User: The target is the flagellar protein FlbD from Planctomycetota: MIKLTRLNGDVIVVNANLIQFVEQRPDTYVTLTTEDRFIVKESAEEVVKRTMAYQRALRLLSVAG

The starting minibinder is: SRSERKAAIIERLSDLFEEIMVKYLKEARKEMGASELASKFIEIANKMIDKGAEKTLESGDESLIEEYAKEFDKIMKEELEKAKAQ

Predicted structure:
Amino acid sequence: MIKLTRLNGDVIVVNANLIQFVEQRPDTYVTLTTEDRFIVKESAEEVVKRTMAYQRALRLLSVAG
Amino acid sequence: SRSERKAAIIERLSDLFEEIMVKYLKEARKEMGASELASKFIEIANKMIDKGAEKTLESGDESLIEEYAKEFDKIMKEELEKAKAQ
Repeated sequence: MIKLTRLNGDVIVVNANLIQFVEQRPDTYVTLTTEDRFIVKESAEEVVKRTMAYQRALRLLSVAG
Repeated sequence: SRSERKAAIIERLSDLFEEIMVKYLKEARKEMGASELASKFIEIANKMIDKGAEKTLESGDESLIEEYAKEFDKIMKEELEKAKAQ
């Protein structure tokens, strides 16, 4: 799960595995595989960084187990 | 330990791959409108990090980390060029 910030400041928590599209127009639009779509303050690059951090944490937990 | 070595390899691959993805996503933003590149990059990265960590640990050859990063860069560039041709 990663945290993103809607334009109004509300924090949403998204399953990064469900992210299908990340578009900038000029705001960042995130489309899920469920077809839900929302606009966030974070750049596409920041979404990637947060997704990678989440996946890295999962891998490190798997190594420790 | 083996698990400490694997964790270090995963950290290094993850860092390198993230920097590569950010580089090409910045370029894609300059060159294109909407794209699916971010999610596609993440999918490819996850598979290659898993494979690269396994092979590097099994071989004991940490030069494989850089080899996986070079191959990943090539693939990200190819994916960007494919998207630009659409």

All structures and outcomes here come from computation, not laboratory measurement. How does the binder fare with E18F+V22A?

Model: It comes out far behind the starting design in the prediction. Originally, binder Glu18 rests against target Lys49, and binder Val22 against target Glu45 and Lys49. The mutant cannot be placed reliably on the target. Losing an acid beside a lysine could matter, as could shrinking the valine.

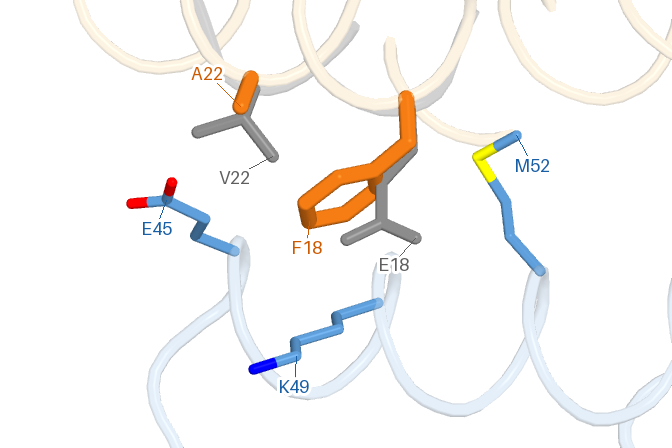
E18F+V22A near target Glu45, Lys49 and Met52, with old side chains gray, new ones orange and target residues blue. Dashes in these pictures mark polar contacts in a single prediction; only those that persist from model to model count as bonds in the text.

User: What about I42A?

Model: This mutant also lands far behind. Ile42, on the binder's second helix, sits against target Val48 and Thr51. With alanine, no dependable complex emerges, probably because a methyl group cannot cover that largely nonpolar patch.

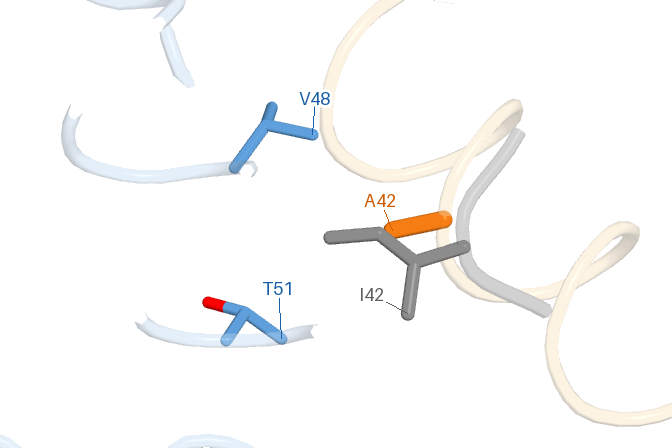
I42A beside target Val48 and Thr51.

User: And M21K+K26E, on the first helix?

Model: The prediction puts it far behind, with its placement uncertain. Binder Met21 covers target Val48 and Met52, while binder Lys26 lies against target Glu45. The swaps plausibly bury a charge and bring two acids together, though their effects cannot be separated.

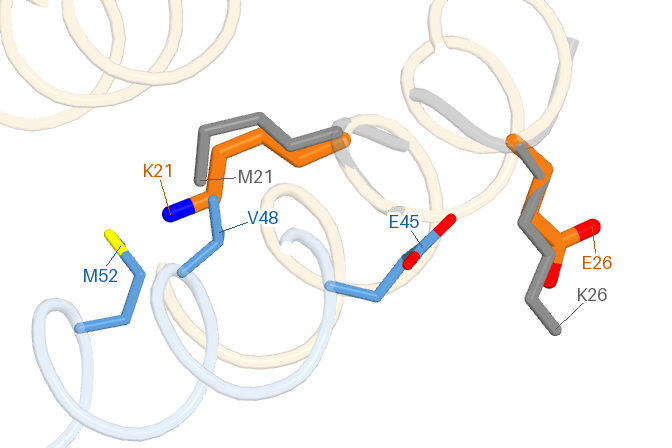
M21K+K26E laid onto the earlier pose, with target Glu45, Val48 and Met52.

User: What does I10A+E18D do?

Model: It falls far behind. Binder Ile10 normally leans on target Arg59 and Leu60, and binder Glu18 on target Lys49. Both replacements are shorter and may not reach, but the modelled complex is too uncertain to confirm that.

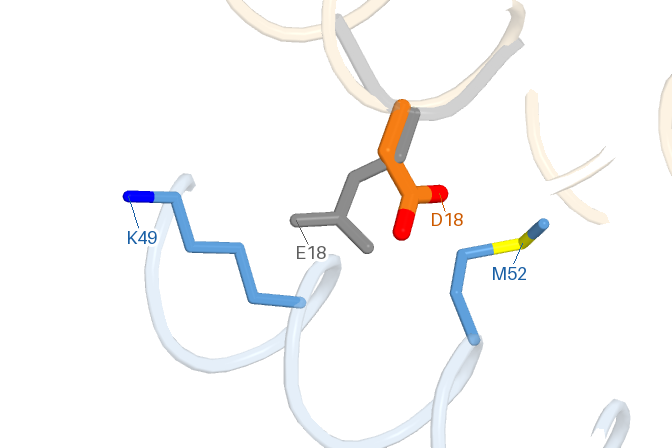
E18D laid onto the earlier pose, with target Lys49 and Met52.

User: How about S3K+A7L?

Model: This one comes out behind, though less severely. Near the binder's N-terminus, Ser3 grazes target Val63, and Ala7 grazes target Leu60 and Val63. The mutant has no trustworthy placement, and those faint contacts do not explain why.

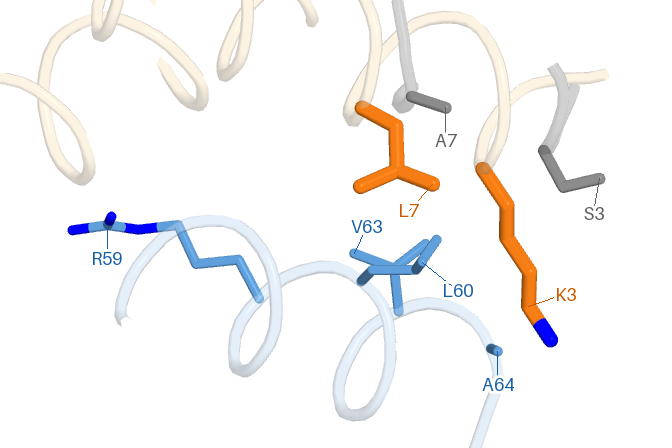
S3K+A7L with target Arg59, Leu60, Val63 and Ala64.

User: What happens with A7R+E36D?

Model: It comes out ahead in the prediction and becomes the parent for the next swaps. Binder Arg7 settles against target Leu60, presumably using its long hydrocarbon stem. In the binder's loop, Asp36 gives up Glu36's contact with target Phe21 and only brushes target Val22 and Glu23. Meanwhile, binder Ser39 meets that phenylalanine, and binder Ser35 gains a backbone-to-backbone hydrogen bond with target Gln24. Either swap could be responsible for the gain.

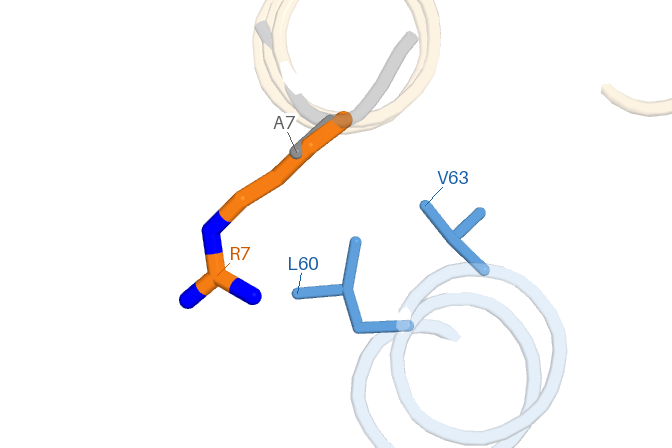
A7R beside target Leu60 and Val63.

User: And K6L+S35D on that parent?

Model: The pair moves far ahead and is carried forward. Binder Leu6 touches target Val63 as lysine did, offering a more nonpolar partner. Binder Asp35 keeps the backbone bond to target Gln24 and adds further hydrogen bonding and packing there. Binder Ser39 now also touches target Val22 and hydrogen-bonds to its backbone. A better-anchored loop may contribute, though neither swap is tested alone.

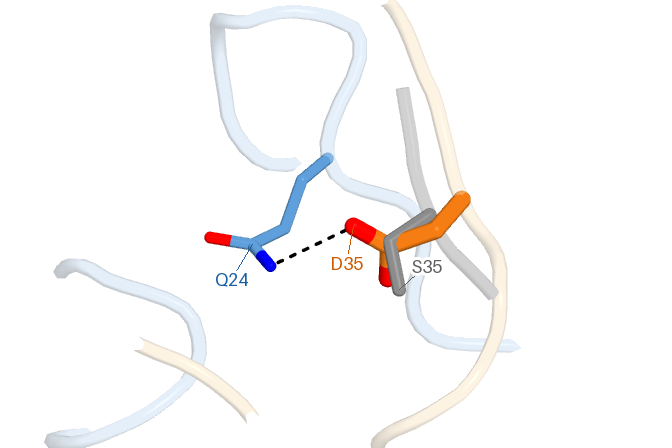
S35D beside target Gln24.

User: What does S39L do?

Model: It drops far behind the parent, leaving no reliable arrangement of the chains. Binder Ser39 fits against target Phe21 and Val22 and bonds to the latter's backbone. Leucine lacks the hydroxyl and is probably too bulky so close to this strand.

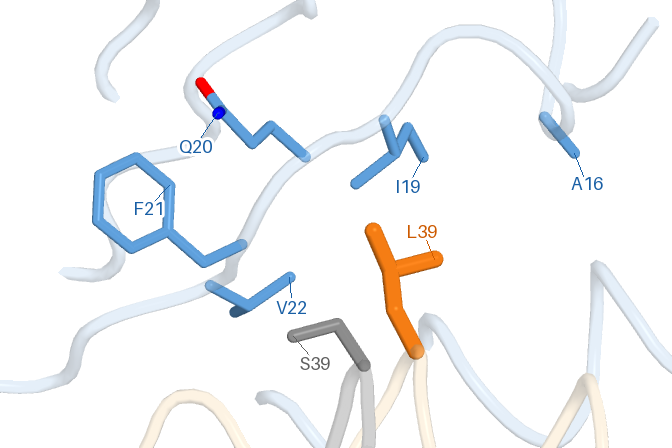
S39L with target Ala16, Ile19, Gln20, Phe21 and Val22.

User: How does E11N fare?

Model: The prediction places it ahead, making it the new parent. Binder Glu11's salt bridge and packing with target Arg56 give way to a hydrogen bond from Asn11, and binder Arg7 gains contact with target Val63. Binder Asp15 also pairs with target Arg56, so a neutral polar partner may suffice here.

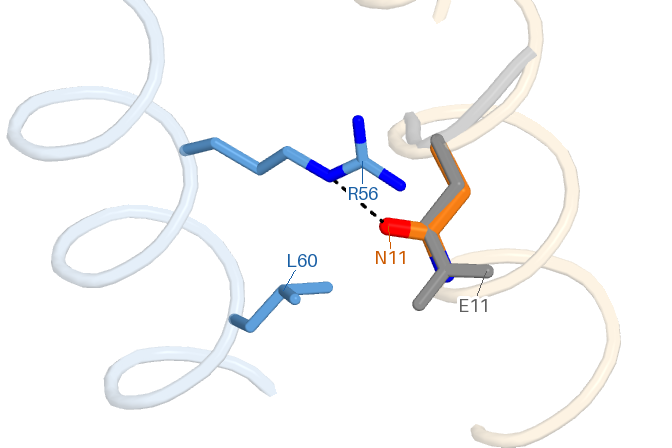
E11N near target Arg56 and Leu60.

User: What about D50Y?

Model: That mutant ends up far behind. Binder Asp50 forms a salt bridge with target Arg59, which tyrosine hardly contacts. Binder Asn46 also loses its backbone hydrogen bond to that arginine, and binder Ser3 its bond to the backbone of target Ala64. The charge pair seems to steady this end of the interface.

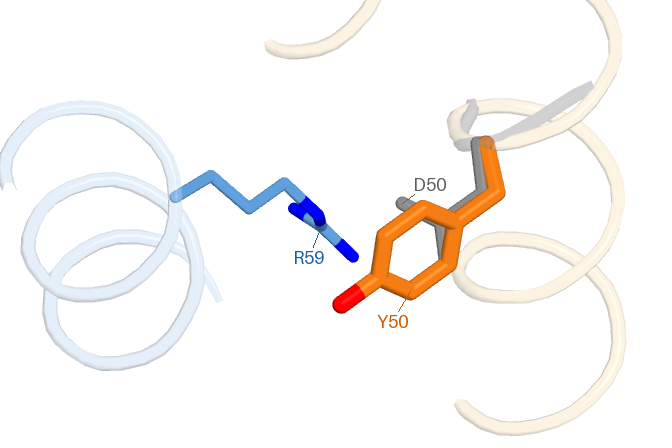
D50Y beside target Arg59.

User: And V22D+I42L?

Model: It comes out far behind in the prediction. Binder Asp22 loses valine's packing against target Glu45 and Lys49, only skimming the glutamate, which may repel it. Binder Leu42 still covers target Val48 and Thr51 and adds Met52. Despite some new contacts elsewhere, the backbone bond between binder Asp35 and target Gln24 disappears.

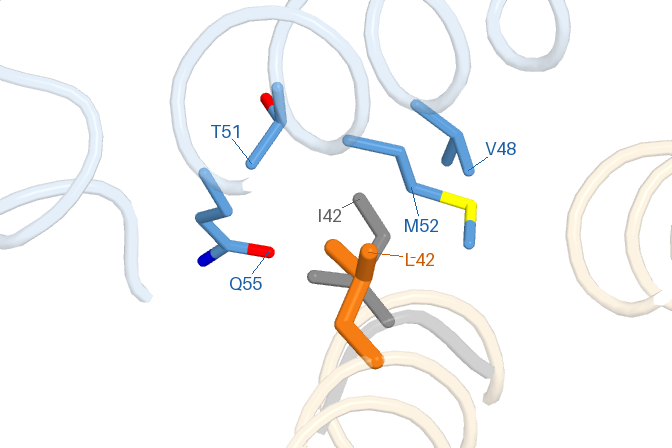
I42L with target Val48, Thr51, Met52 and Gln55.

User: What happens with R7K+R29S?

Model: This pair finishes behind the parent. Binder Lys7 retains contact with target Leu60 and Val63, but binder Ser29 loses arginine's salt bridge to target Glu45 and hydrogen bond to target Gln24. Binder Ser39 also lets go of target Val22. The contacts point toward R29S without isolating it.

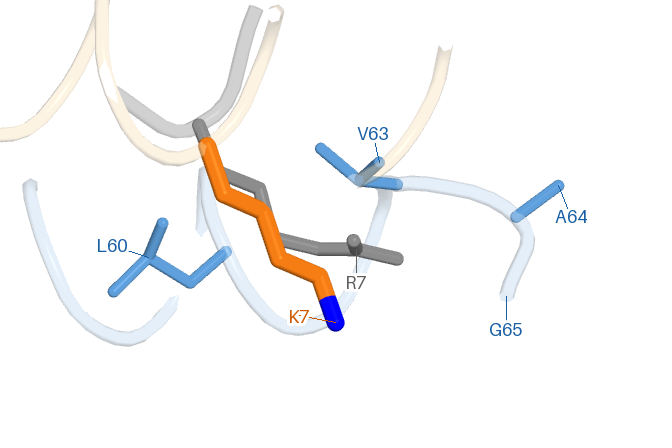
R7K with target Leu60, Val63, Ala64 and Gly65.

User: How about D36V+I49E?

Model: Together they fall far behind. Binder Val36 gains a backbone bond with target Val22, and binder Glu49 adds a salt bridge to target Arg59 while keeping isoleucine's packing there. However, binder Asp35 loses its backbone bond to target Gln24, and binder Ser39 loses its contact with target Phe21 and its bond to target Val22. Those losses may outweigh the gains.

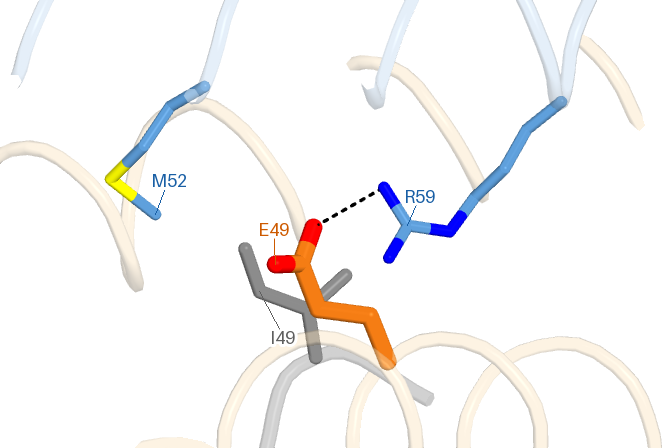
I49E near target Met52 and Arg59.

User: And I42S+I49E?

Model: Again the prediction is far behind, and the binder sits differently. Its residue 42 leaves target Val48 and Thr51 for Ala53, Arg56 and the backbone of Ala57, while its residue 49 leaves target Arg59 for a salt bridge with Arg56. Making both isoleucines polar probably removes a surface that holds the second helix in place.

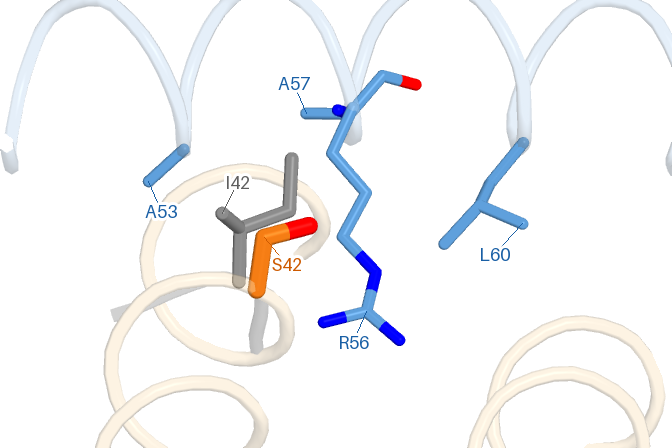
I42S with target Ala53, Arg56, Ala57 and Leu60, the old binder laid onto the new pose.

User: What does E18A+A34L do?

Model: It trails far behind the parent. Binder Ala18 loses glutamate's contact with target Lys49. In the loop, binder Ala34 rests on target Arg25, whereas leucine merely brushes target Val22, Gln24 and Ala44. Binder Asp35's backbone bond to target Gln24 goes too, suggesting that the loop shifts.

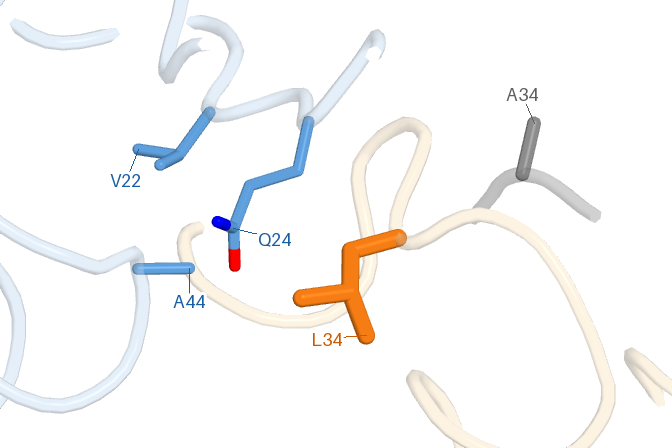
A34L with target Val22, Gln24 and Ala44, the old binder laid onto the new pose.

User: What about I42L alone?

Model: It comes out about level, so the parent keeps Ile42. Leucine preserves the contacts with target Val48 and Thr51, and both it and binder Glu18 pick up target Met52. This tolerance suggests that V22D drove the setback of V22D+I42L.

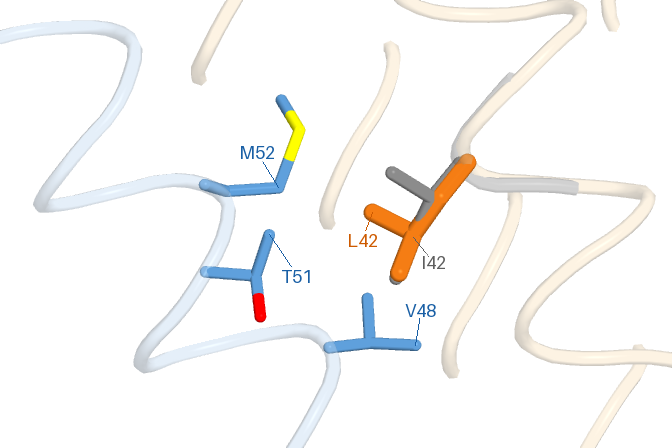
I42L beside target Val48, Thr51 and Met52.

User: How does L25D+D50Y fare?

Model: The mutant lands far behind, without a credible placement. Binder Leu25 lies against target Glu45 and Val48, likely an awkward spot for an acid. But D50Y, which removes the salt bridge to target Arg59, is already very costly alone, so L25D's share is unknown.

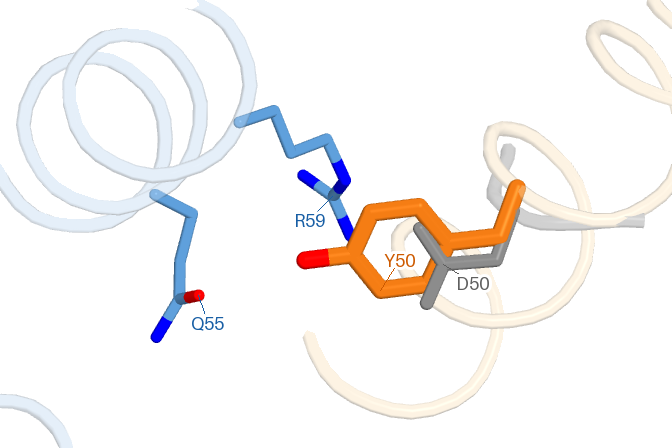
D50Y laid onto the earlier pose, with target Gln55 and Arg59.

User: And I10L+N11E?

Model: In the prediction it is far behind. Binder Leu10 keeps target Arg59 but loses Leu60. The restored binder Glu11 replaces asparagine's hydrogen bond to target Arg56 with only glancing contact, and its earlier salt bridge does not return. Binder Ser3 and Arg7 lose their links to target Ala64 and Val63, respectively, so this end of the helix may sit less snugly.

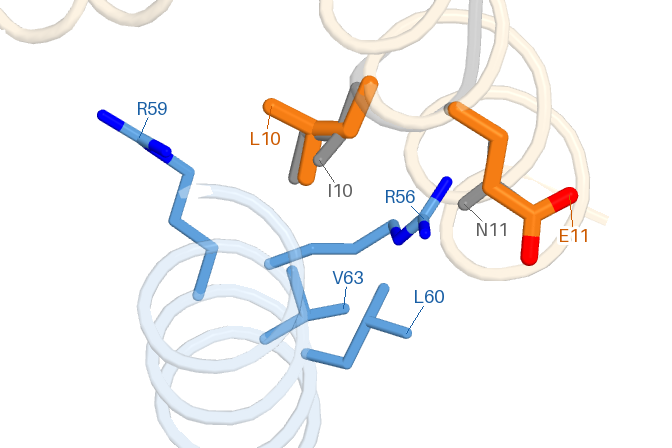
I10L+N11E with target Arg56, Arg59, Leu60 and Val63.

User: What happens with L25I+A34N?

Model: It comes out far behind the parent. Binder Ile25 holds target Val48 but loses Glu45, and binder Asn34 gives up alanine's contact with target Arg25. Binder Asp35 and Ser39 lose their hydrogen bonds to the target strand's backbone, while binder Asp36 approaches the like-charged target Glu23. A displaced loop is a plausible cause.

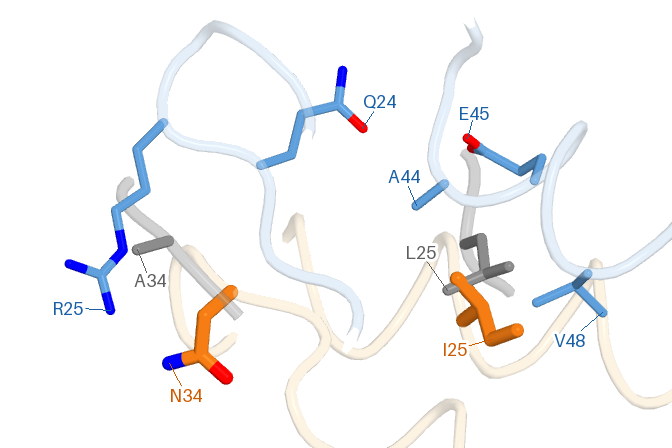
L25I+A34N with target Gln24, Arg25, Ala44, Glu45 and Val48.

User: Which design is best overall?

Model: The parent carrying K6L+A7R+E11N+S35D+E36D, which comes out far ahead of the start and has a confidently predicted interface.

Its sequence is: SRSERLRAIINRLSDLFEEIMVKYLKEARKEMGADDLASKFIEIANKMIDKGAEKTLESGDESLIEEYAKEFDKIMKEELEKAKAQ

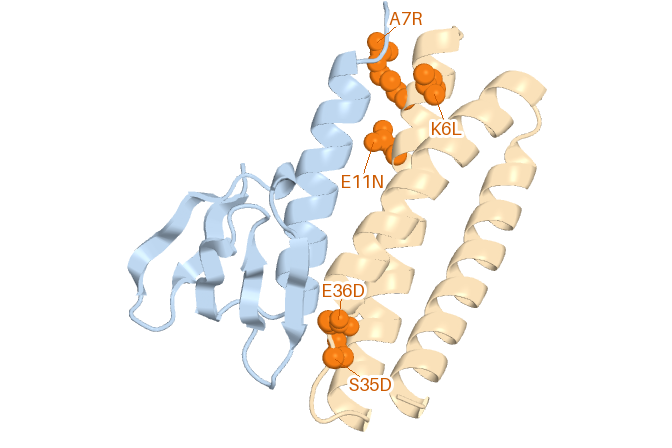
The final complex, with the target pale blue, the binder pale orange and side chains that differ from the start as orange spheres.

User: What does this target want from a binder?

Model: The predictions favor a nonpolar center, with binder Met21, Val22, Leu25 and Ile42 covering the target helix around Val48, from Glu45 to Met52. Binder position 42 accepts isoleucine or leucine, but not alanine. Toward the target's C-terminus, binder Leu6, Arg7, Ile10 and Ile49 supply hydrocarbon surface for target Arg59, Leu60 and Val63.

Around that center, they favor matched polar partners: binder Asp50 and Asn46 for target Arg59, binder Asn11 and Asp15 for target Arg56, binder Arg29 for target Glu45, and binder Glu18 beside target Lys49. Along target Phe21 to Arg25, compact binder residues fare best, with Ala34 fitting closely and Asp35 and Ser39 hydrogen-bonding to the strand's backbone.

They disfavor bulk at binder position 39, losing the acid at 50 and adding one at 22. Paired swaps also caution, less conclusively, against charges at binder positions 21, 25 and 49 and larger residues at 34. Mutants that break the backbone bond to target Gln24 come out far behind even when they gain contacts elsewhere.